# Minibinder design against a Bacteroidota TIR domain-containing protein

The target was a TIR domain-containing protein from Bacteroidota.

Target sequence: MLSERPIFISHSSKDEKIVTPFVEKILNIGLGISRDRIFYSSAKDTGPKSGSDFKDSIKSKIIGSAAVIQVITQNYKQSEVCLNEMGAAWVLSDKVICFILEPVTFETIGFIHNTTQLLKLNSADDLFQFQDDHPELYENRRISQSNFNKQVKSFIRILNRNHLKPLNSALSLSE

Starting binder sequence: MSRRLSEEEIRRLAEEEFRRLVREFREGLLRFLREYGFSEEEIRETMRRFEEKVREQKPGALEYIRREIREAQQ

Backbone model:
Amino acid sequence: MLSERPIFISHSSKDEKIVTPFVEKILNIGLGISRDRIFYSSAKDTGPKSGSDFKDSIKSKIIGSAAVIQVITQNYKQSEVCLNEMGAAWVLSDKVICFILEPVTFETIGFIHNTTQLLKLNSADDLFQFQDDHPELYENRRISQSNFNKQVKSFIRILNRNHLKPLNSALSLSE
Amino acid sequence: MSRRLSEEEIRRLAEEEFRRLVREFREGLLRFLREYGFSEEEIRETMRRFEEKVREQKPGALEYIRREIREAQQ
Repeated sequence: MLSERPIFISHSSKDEKIVTPFVEKILNIGLGISRDRIFYSSAKDTGPKSGSDFKDSIKSKIIGSAAVIQVITQNYKQSEVCLNEMGAAWVLSDKVICFILEPVTFETIGFIHNTTQLLKLNSADDLFQFQDDHPELYENRRISQSNFNKQVKSFIRILNRNHLKPLNSALSLSE
Repeated sequence: MSRRLSEEEIRRLAEEEFRRLVREFREGLLRFLREYGFSEEEIRETMRRFEEKVREQKPGALEYIRREIREAQQ
């Protein structure tokens, strides 16, 4: 029996190196959110299923989750499926939480989120704001703030190493 | 006289861009709803809510787009 509503992660399938540590460090270890509640738009954790079962699951999670968390990267913006999912969540979901990652900025995601609070994925302050603004996602969990701070710092270190390094190399080569 | 865009031109360009963005989102939302098994009735209600949210957000979205256009001139 589920005691708490699911959390749905809307992300590009190309962003596993970002999403995996976010879920593990921020949601699971940091906030104590059970993996059993966390569902992915890529269906990676549900294993092989028929197309109809996967699609029914996506529909039910957008509508029924406590939150839809969007991990908006350049890969996300370049995916028609992700953008369509983003629009559906905007209309259908009770709560949408948007994390953006450089080079994506508020200005580049368009008007749909111009009045919605956007959080920077690589900002410790914004991850603390996420914690503060959405206690219902982890209510009744004992949270060690010292541990959460450590997980945030660890996540940002991983993010900066993995995300920024390839971009810097590409800019260097183009010049 | 070739110069920076007038405020009237900026307003017109922002309206055009807003309509383009809304059209793209509307088409994408419809594809999602059909692909993910929404009934025709669910689709109609969802699109009604979409149009309502678009109308509510329009003034803020236009101001955002106008700001983007002005900043692009600098």

All structures and outcomes described here were computed from models of the binding interface, not measured.

1. Following G28->Y, F50->Y and A61->F in the starting binder, the first parent sequence, the target was predicted to be bound far more weakly. The mutant could not be placed reliably on the target. Binder G28 had sat near target N84 and binder A61 against target F111, so large rings may have crowded either spot.

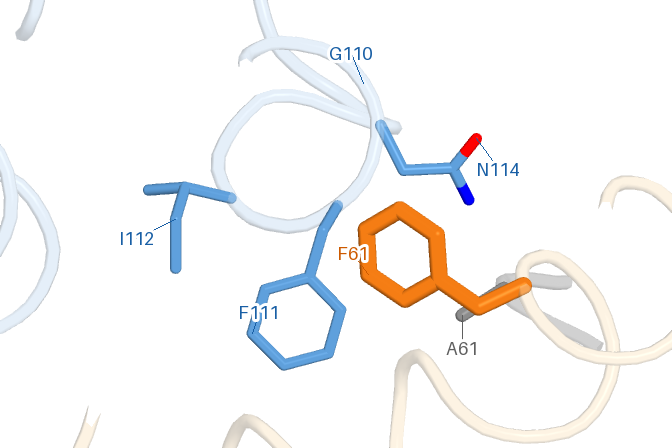
Binder A61->F near target G110, F111, I112 and N114, with the old side chain gray, the new one orange and target residues blue. Here and below, any dashes link polar atoms that lie close in one sampled model; a bond that most other predictions lack is treated as absent in the text.

2. Swapping in F32->W, Q57->N and Y64->L gave a stronger predicted binder, which became the parent sequence. On the first helix, W32 kept the old phenylalanine's contacts with target I58, I62, N84, E85 and A88, perhaps filling that site better. On the second, the shorter N57 left target T115 to pack against W90 and F111 and hydrogen-bond to N114 and the F111 backbone. Binder L64 lost the tyrosine's contact with target F106. No one substitution could be credited.

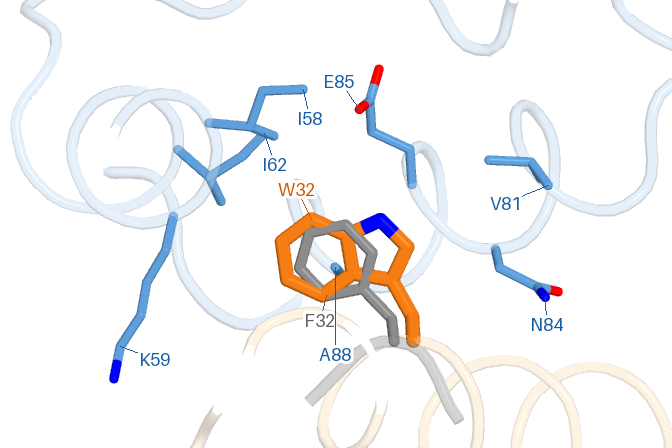
Binder F32->W among target I58, I62, N84, E85 and A88.

3. The mutant with V22->A, Y36->W and F50->L showed much poorer predicted binding. Binder W36 added target F54 to its contacts with K55 and I58, but neighboring binder E35 stopped packing on target K55. Binder L50 still met target W90 and V91, while A22 lost a faint contact with target F111. These modest shifts did not explain so large a drop.

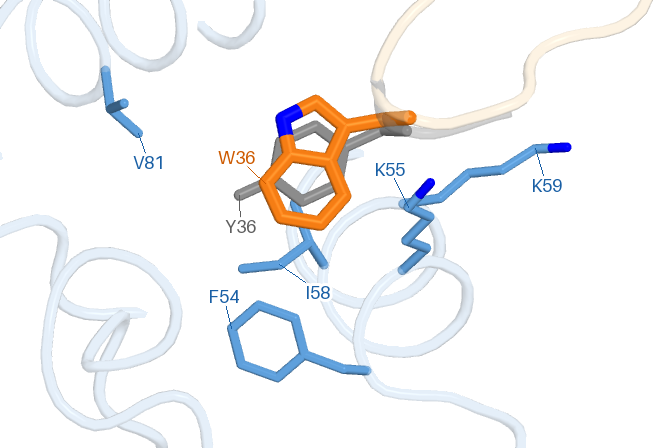
Binder Y36->W beside target F54, K55 and I58.

4. Against the parent sequence, Y36->K, N57->M and E68->K together lost on predicted binding. Binder K36 only grazed target K55 and I58, bringing a positive charge near the target's lysine. Binder M57 reached target I112, but its nonpolar side chain could not reproduce the asparagine's hydrogen bonds. Binder K68 made little contact with target E107 despite their opposite charges.

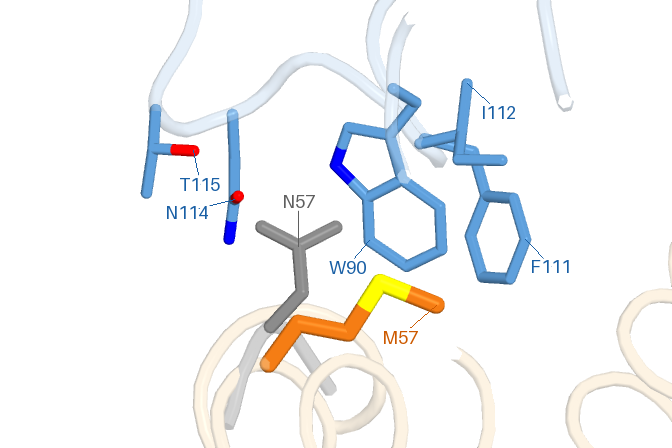
Binder N57->M near target W90, F111, I112 and N114.

5. The combination of G37->K, F38->V and E68->D was a large predicted setback. No dependable bound arrangement emerged. In the loop between the binder's helices, G37 had made a backbone hydrogen bond to target K59, and F38 had covered target K59, I63 and L92. Losing glycine's flexibility or the ring's reach could have unsettled this turn.

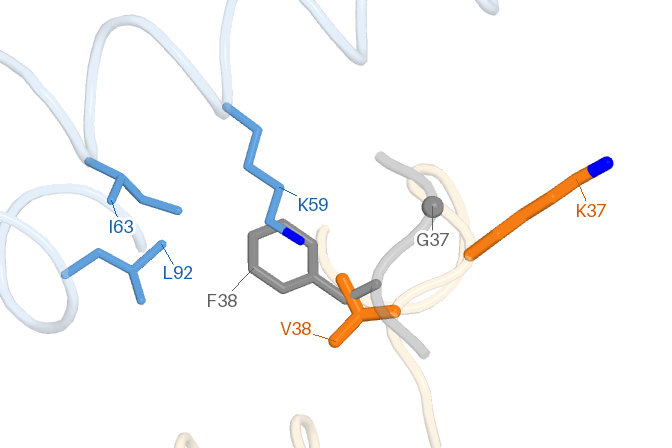
Binder F38->V and G37->K near target K59, I63 and L92.

6. With F25->V, F50->D and N57->Y in place, the binder fell far short of the parent sequence in predicted binding. Binder V25 kept target I112 but no longer reached M86 or F111. Binder D50 lost target W90 and put a charge against nonpolar V91. Binder Y57 packed on target W90 without the former hydrogen bonds. All three plausibly weakened the hold on this hydrophobic patch.

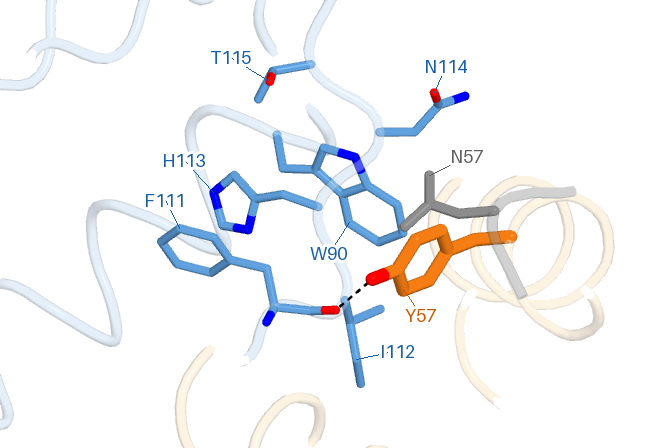
Binder N57->Y beside target W90, F111 and N114.

7. Following W32->L, K53->W and A61->E, predicted binding was far weaker than for the parent sequence. The model gave no trustworthy complex. Leucine offered less surface than binder W32 had spread across target I58, I62 and A88. The other substitutions put bulk beside target W90 and V91 and a charge where alanine had met target F111, and any of the three might have been responsible.

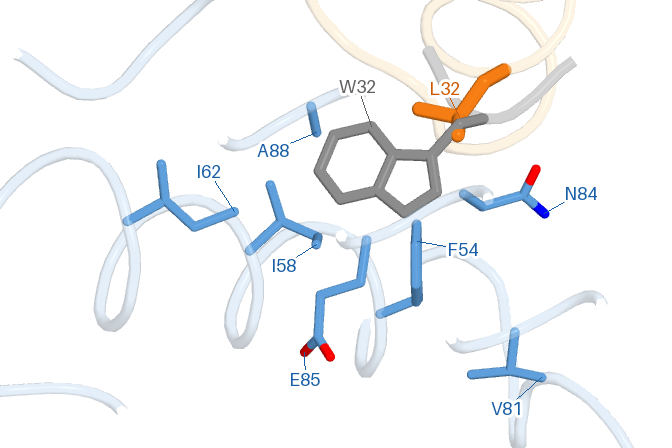
Binder W32->L among target I58, I62, N84, E85 and A88.

8. Swapping in T46->R, G60->N and A61->R left a much weaker predicted binder. Binder R46 kept contact with target V91 and L92, and R61 added a hydrogen bond to the target's G110 backbone, while N60 found no lasting partner. Further away, binder W32 traded target I58 for L92, suggesting that the long arginines may have shifted how the binder sat.

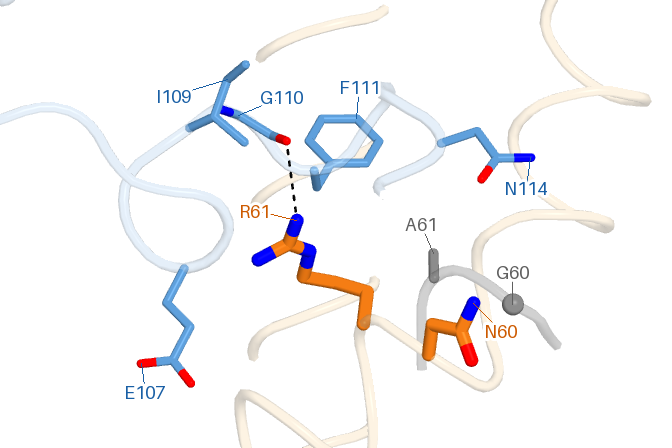
Binder A61->R and G60->N near target G110, F111 and N114.

9. The mutant with W32->L, E35->S and Y36->S showed far poorer predicted binding. Binder L32 retained only target N84 from the tryptophan's broad footprint. Binder S35 lost the salt bridge to target K55, and S36 merely brushed target D56, I58 and K59. The smaller side chains apparently left the target helix bearing I58 and I62 poorly covered.

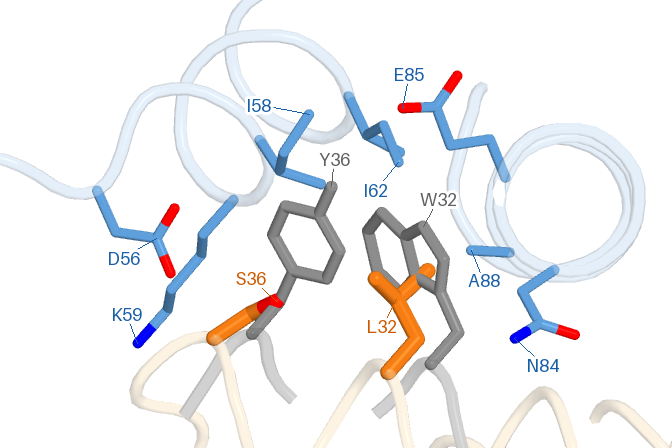
Binder W32->L and Y36->S facing target I58, K59, I62 and N84.

10. Against the parent sequence, L21->A, L29->Y and K53->Q lost by a wide margin in predicted binding. Binder Y29 and Q53 gained hydrogen bonds to the target backbone at G87 and W90, respectively. However, binder A21 moved from target F111 to F106, W32 lost target I62, and F38 lost target I63. The new polar contacts seemed not to repay the disturbed hydrophobic packing.

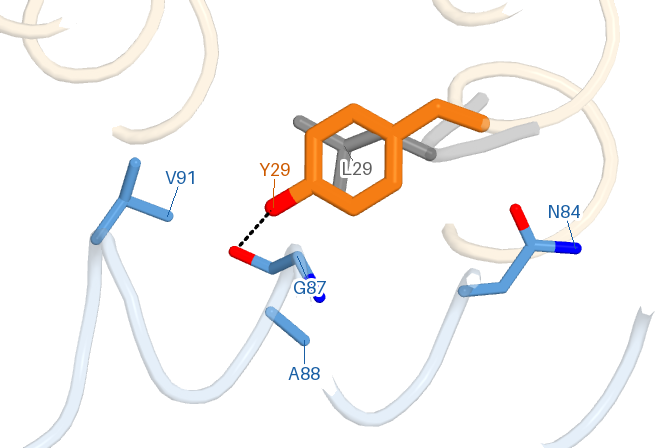
Binder L29->Y beside target G87 and A88.

11. Taken together, L21->T, F38->W and E42->W were a major predicted setback. The binder's position could not be modelled with confidence. Tryptophan could not preserve the salt bridge from binder E42 to target K59, and two bulky rings near that lysine may have crowded the loop. Threonine also offered less nonpolar surface where binder L21 had met target F111.

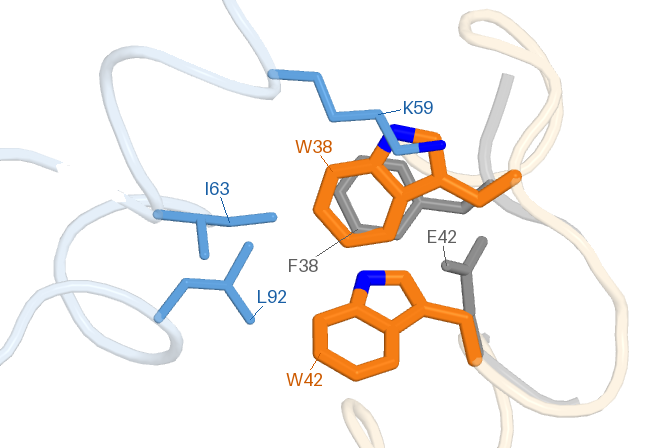
Binder F38->W and E42->W near target K59, I63 and L92.

12. With F18->Y, F38->Y and R49->I in place, the binder was predicted to underperform the parent sequence badly. Both tyrosines kept the old contacts, Y18 with target F111 and Y38 with target K59, I63 and L92. Binder I49 lost the hydrogen bond to the target's V91 backbone, and W32 slipped off target I58. Burying new hydroxyl groups may have added a cost, though the contacts only partly explained the result.

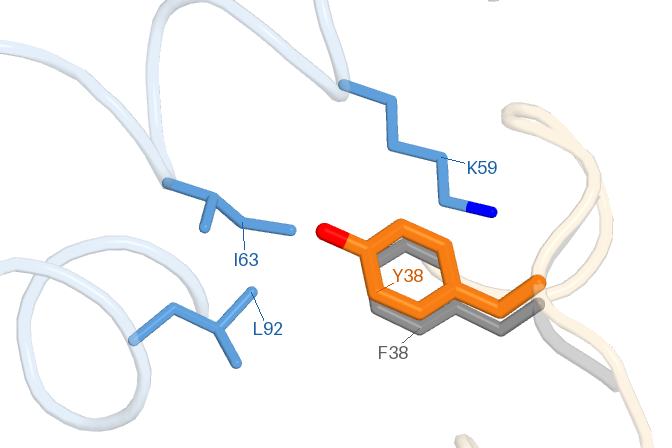
Binder F38->Y against target K59, I63 and L92.

13. Following R19->E, V22->G and I65->F, the target was predicted to be bound far better, and this mutant became the parent sequence. Binder I65 had made no consistent contact, whereas F65 lay against target G110 and F111, where a flat ring suited the exposed backbone and aromatic side chain. Binder F25 also gained target L83 and T108, and N57 hydrogen-bonded to the target's I112 backbone, although A61 eased off target F111. Binder E19 stayed clear of the target and G22 only skimmed it. The new ring was the likeliest contributor, but glycine may have made room for the repacking.

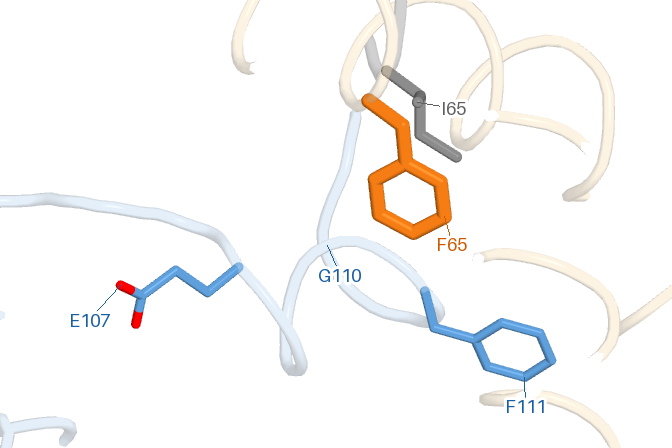
Binder I65->F beside target E107, G110 and F111.

14. Swapping in F25->Y, L29->F and V54->T made the binder weaker in prediction than its new parent sequence. Binder Y25 hydrogen-bonded to the target backbone at L83 and G87 but gave up T108 and F111. Binder F29 spread onto target N84 and G87, while the more polar T54 lost target F111 and scarcely reached W90. Binder L21 also left target T108 and F111, so uncovering F111 probably outweighed the gains.

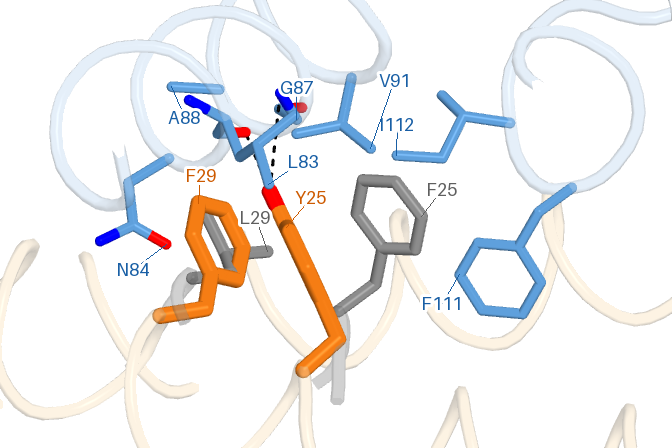
Binder F25->Y and L29->F near target L83, G87, A88 and F111.

15. The mutant with G28->Y, Y36->I and F65->N showed much poorer predicted binding. Binder Y28 gained target E80, L83 and N84, and I36 added target K59 to K55 and I58. Yet N65 abandoned target G110 and F111, and neighboring binder L64 lost target F106. This supported a role for the ring at position 65 without isolating it.

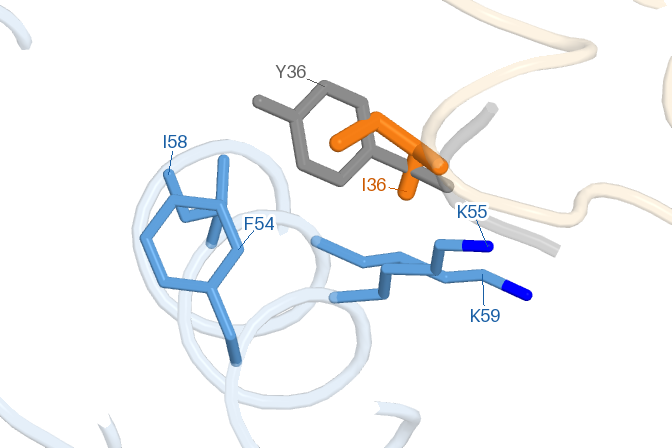
Binder Y36->I beside target K55, I58 and K59.

16. Against the parent sequence, F25->H, N57->T and L64->I lost on predicted binding. The smaller, more polar H25 kept target F111 and I112 but lost L83 and T108. Binder T57 still hydrogen-bonded to the target's F111 backbone, exchanging the I112 bond for one to N114. Binder I64 kept only target N114, losing F106 and G110. Thinner packing seemed a likelier cause than the polar exchange.

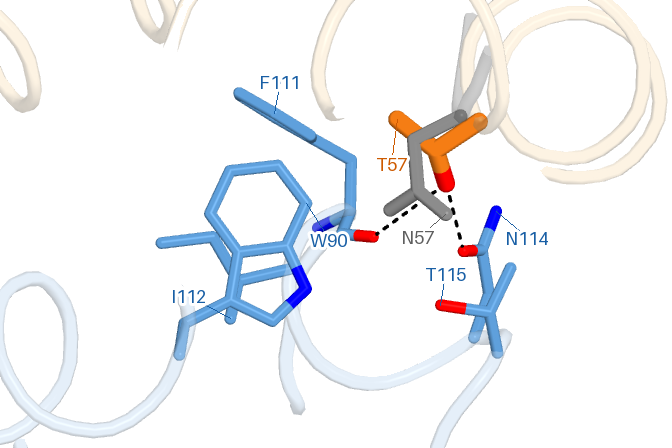
Binder N57->T near target W90, F111, I112 and N114.

17. The set Y36->E, T46->L and A61->Y amounted to a large predicted setback. No convincing binding geometry was found. Glutamate might have paired with target K55, but it removed the ring that had rested on K55 and I58. Leucine enlarged the side chain facing target V91 and L92, and tyrosine may not have fitted near target G110, F111 and N114.

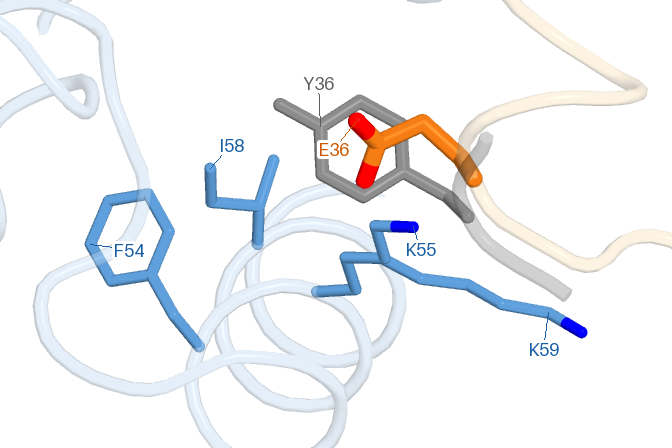
Binder Y36->E beside target K55, I58 and K59.

18. With F18->I, L29->Q and F50->I in place, predicted binding fell far below that of the parent sequence. Binder I18 nearly lost target F111, and I50 kept target V91 but not W90. Binder Q29 hydrogen-bonded to the target backbone at N84 and A88, while F25 shifted from target L83 and T108 toward G87 and W90. Again, added hydrogen bonds did not appear to offset lost aromatic packing.

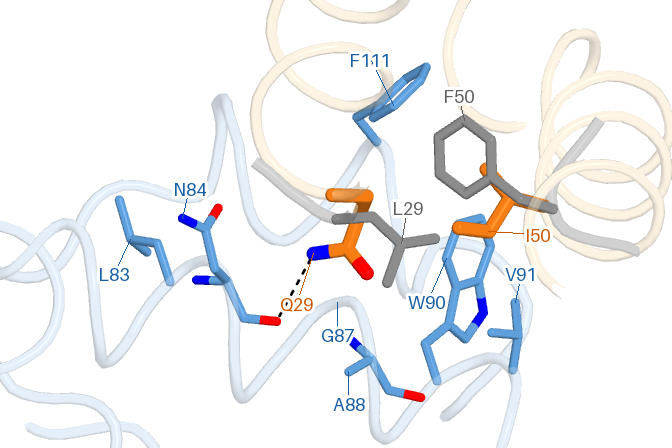
Binder L29->Q and F50->I near target N84, A88, W90 and V91.

The best design was mutant 13, which carried R19->E, V22->G, F32->W, Q57->N, Y64->L and I65->F. It had a confidently modelled interface and was predicted to bind far better than the starting binder.

Final binder sequence: MSRRLSEEEIRRLAEEEFERLGREFREGLLRWLREYGFSEEEIRETMRRFEEKVRENKPGALELFRREIREAQQ

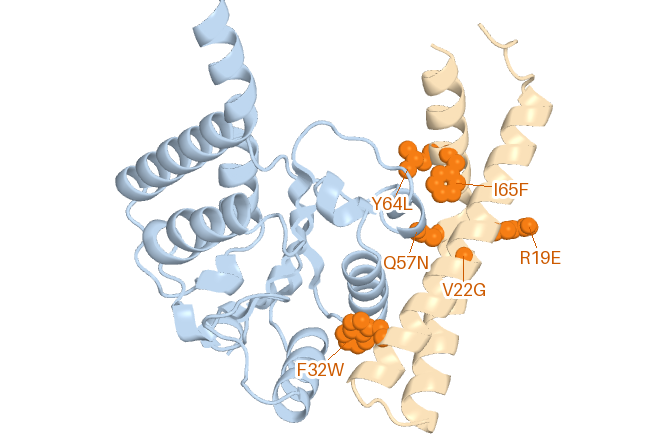
The final complex, with the target pale blue, the binder pale orange and side chains that differ from the start shown as orange spheres.

The predictions favored broad hydrophobic coverage of this target, although substitutions always came in groups and preferences at single positions remain inferences. Target F111 and its neighbors were best covered by binder F18, F25 and F65, supported by L21, V54 and L64. Target W90 and V91 suited the ring of binder F50, and target A88 the nonpolar L29. The target surface around K55, I58, I62, I63 and L92 favored the aromatic side chains of binder W32, Y36 and F38.

The favored polar contacts accompanied this packing: a compact N57 bonded to the target backbone at F111 and I112, R49 bonded to the target's V91 backbone, and E42 paired with target K59. The predictions argued against shrinking the aromatic anchors, making them more polar, or trading packing for extra hydrogen bonds. They also favored keeping binder positions 28, 37, 46, 60 and 61 small, since every mutant that enlarged one of them was predicted to bind far worse.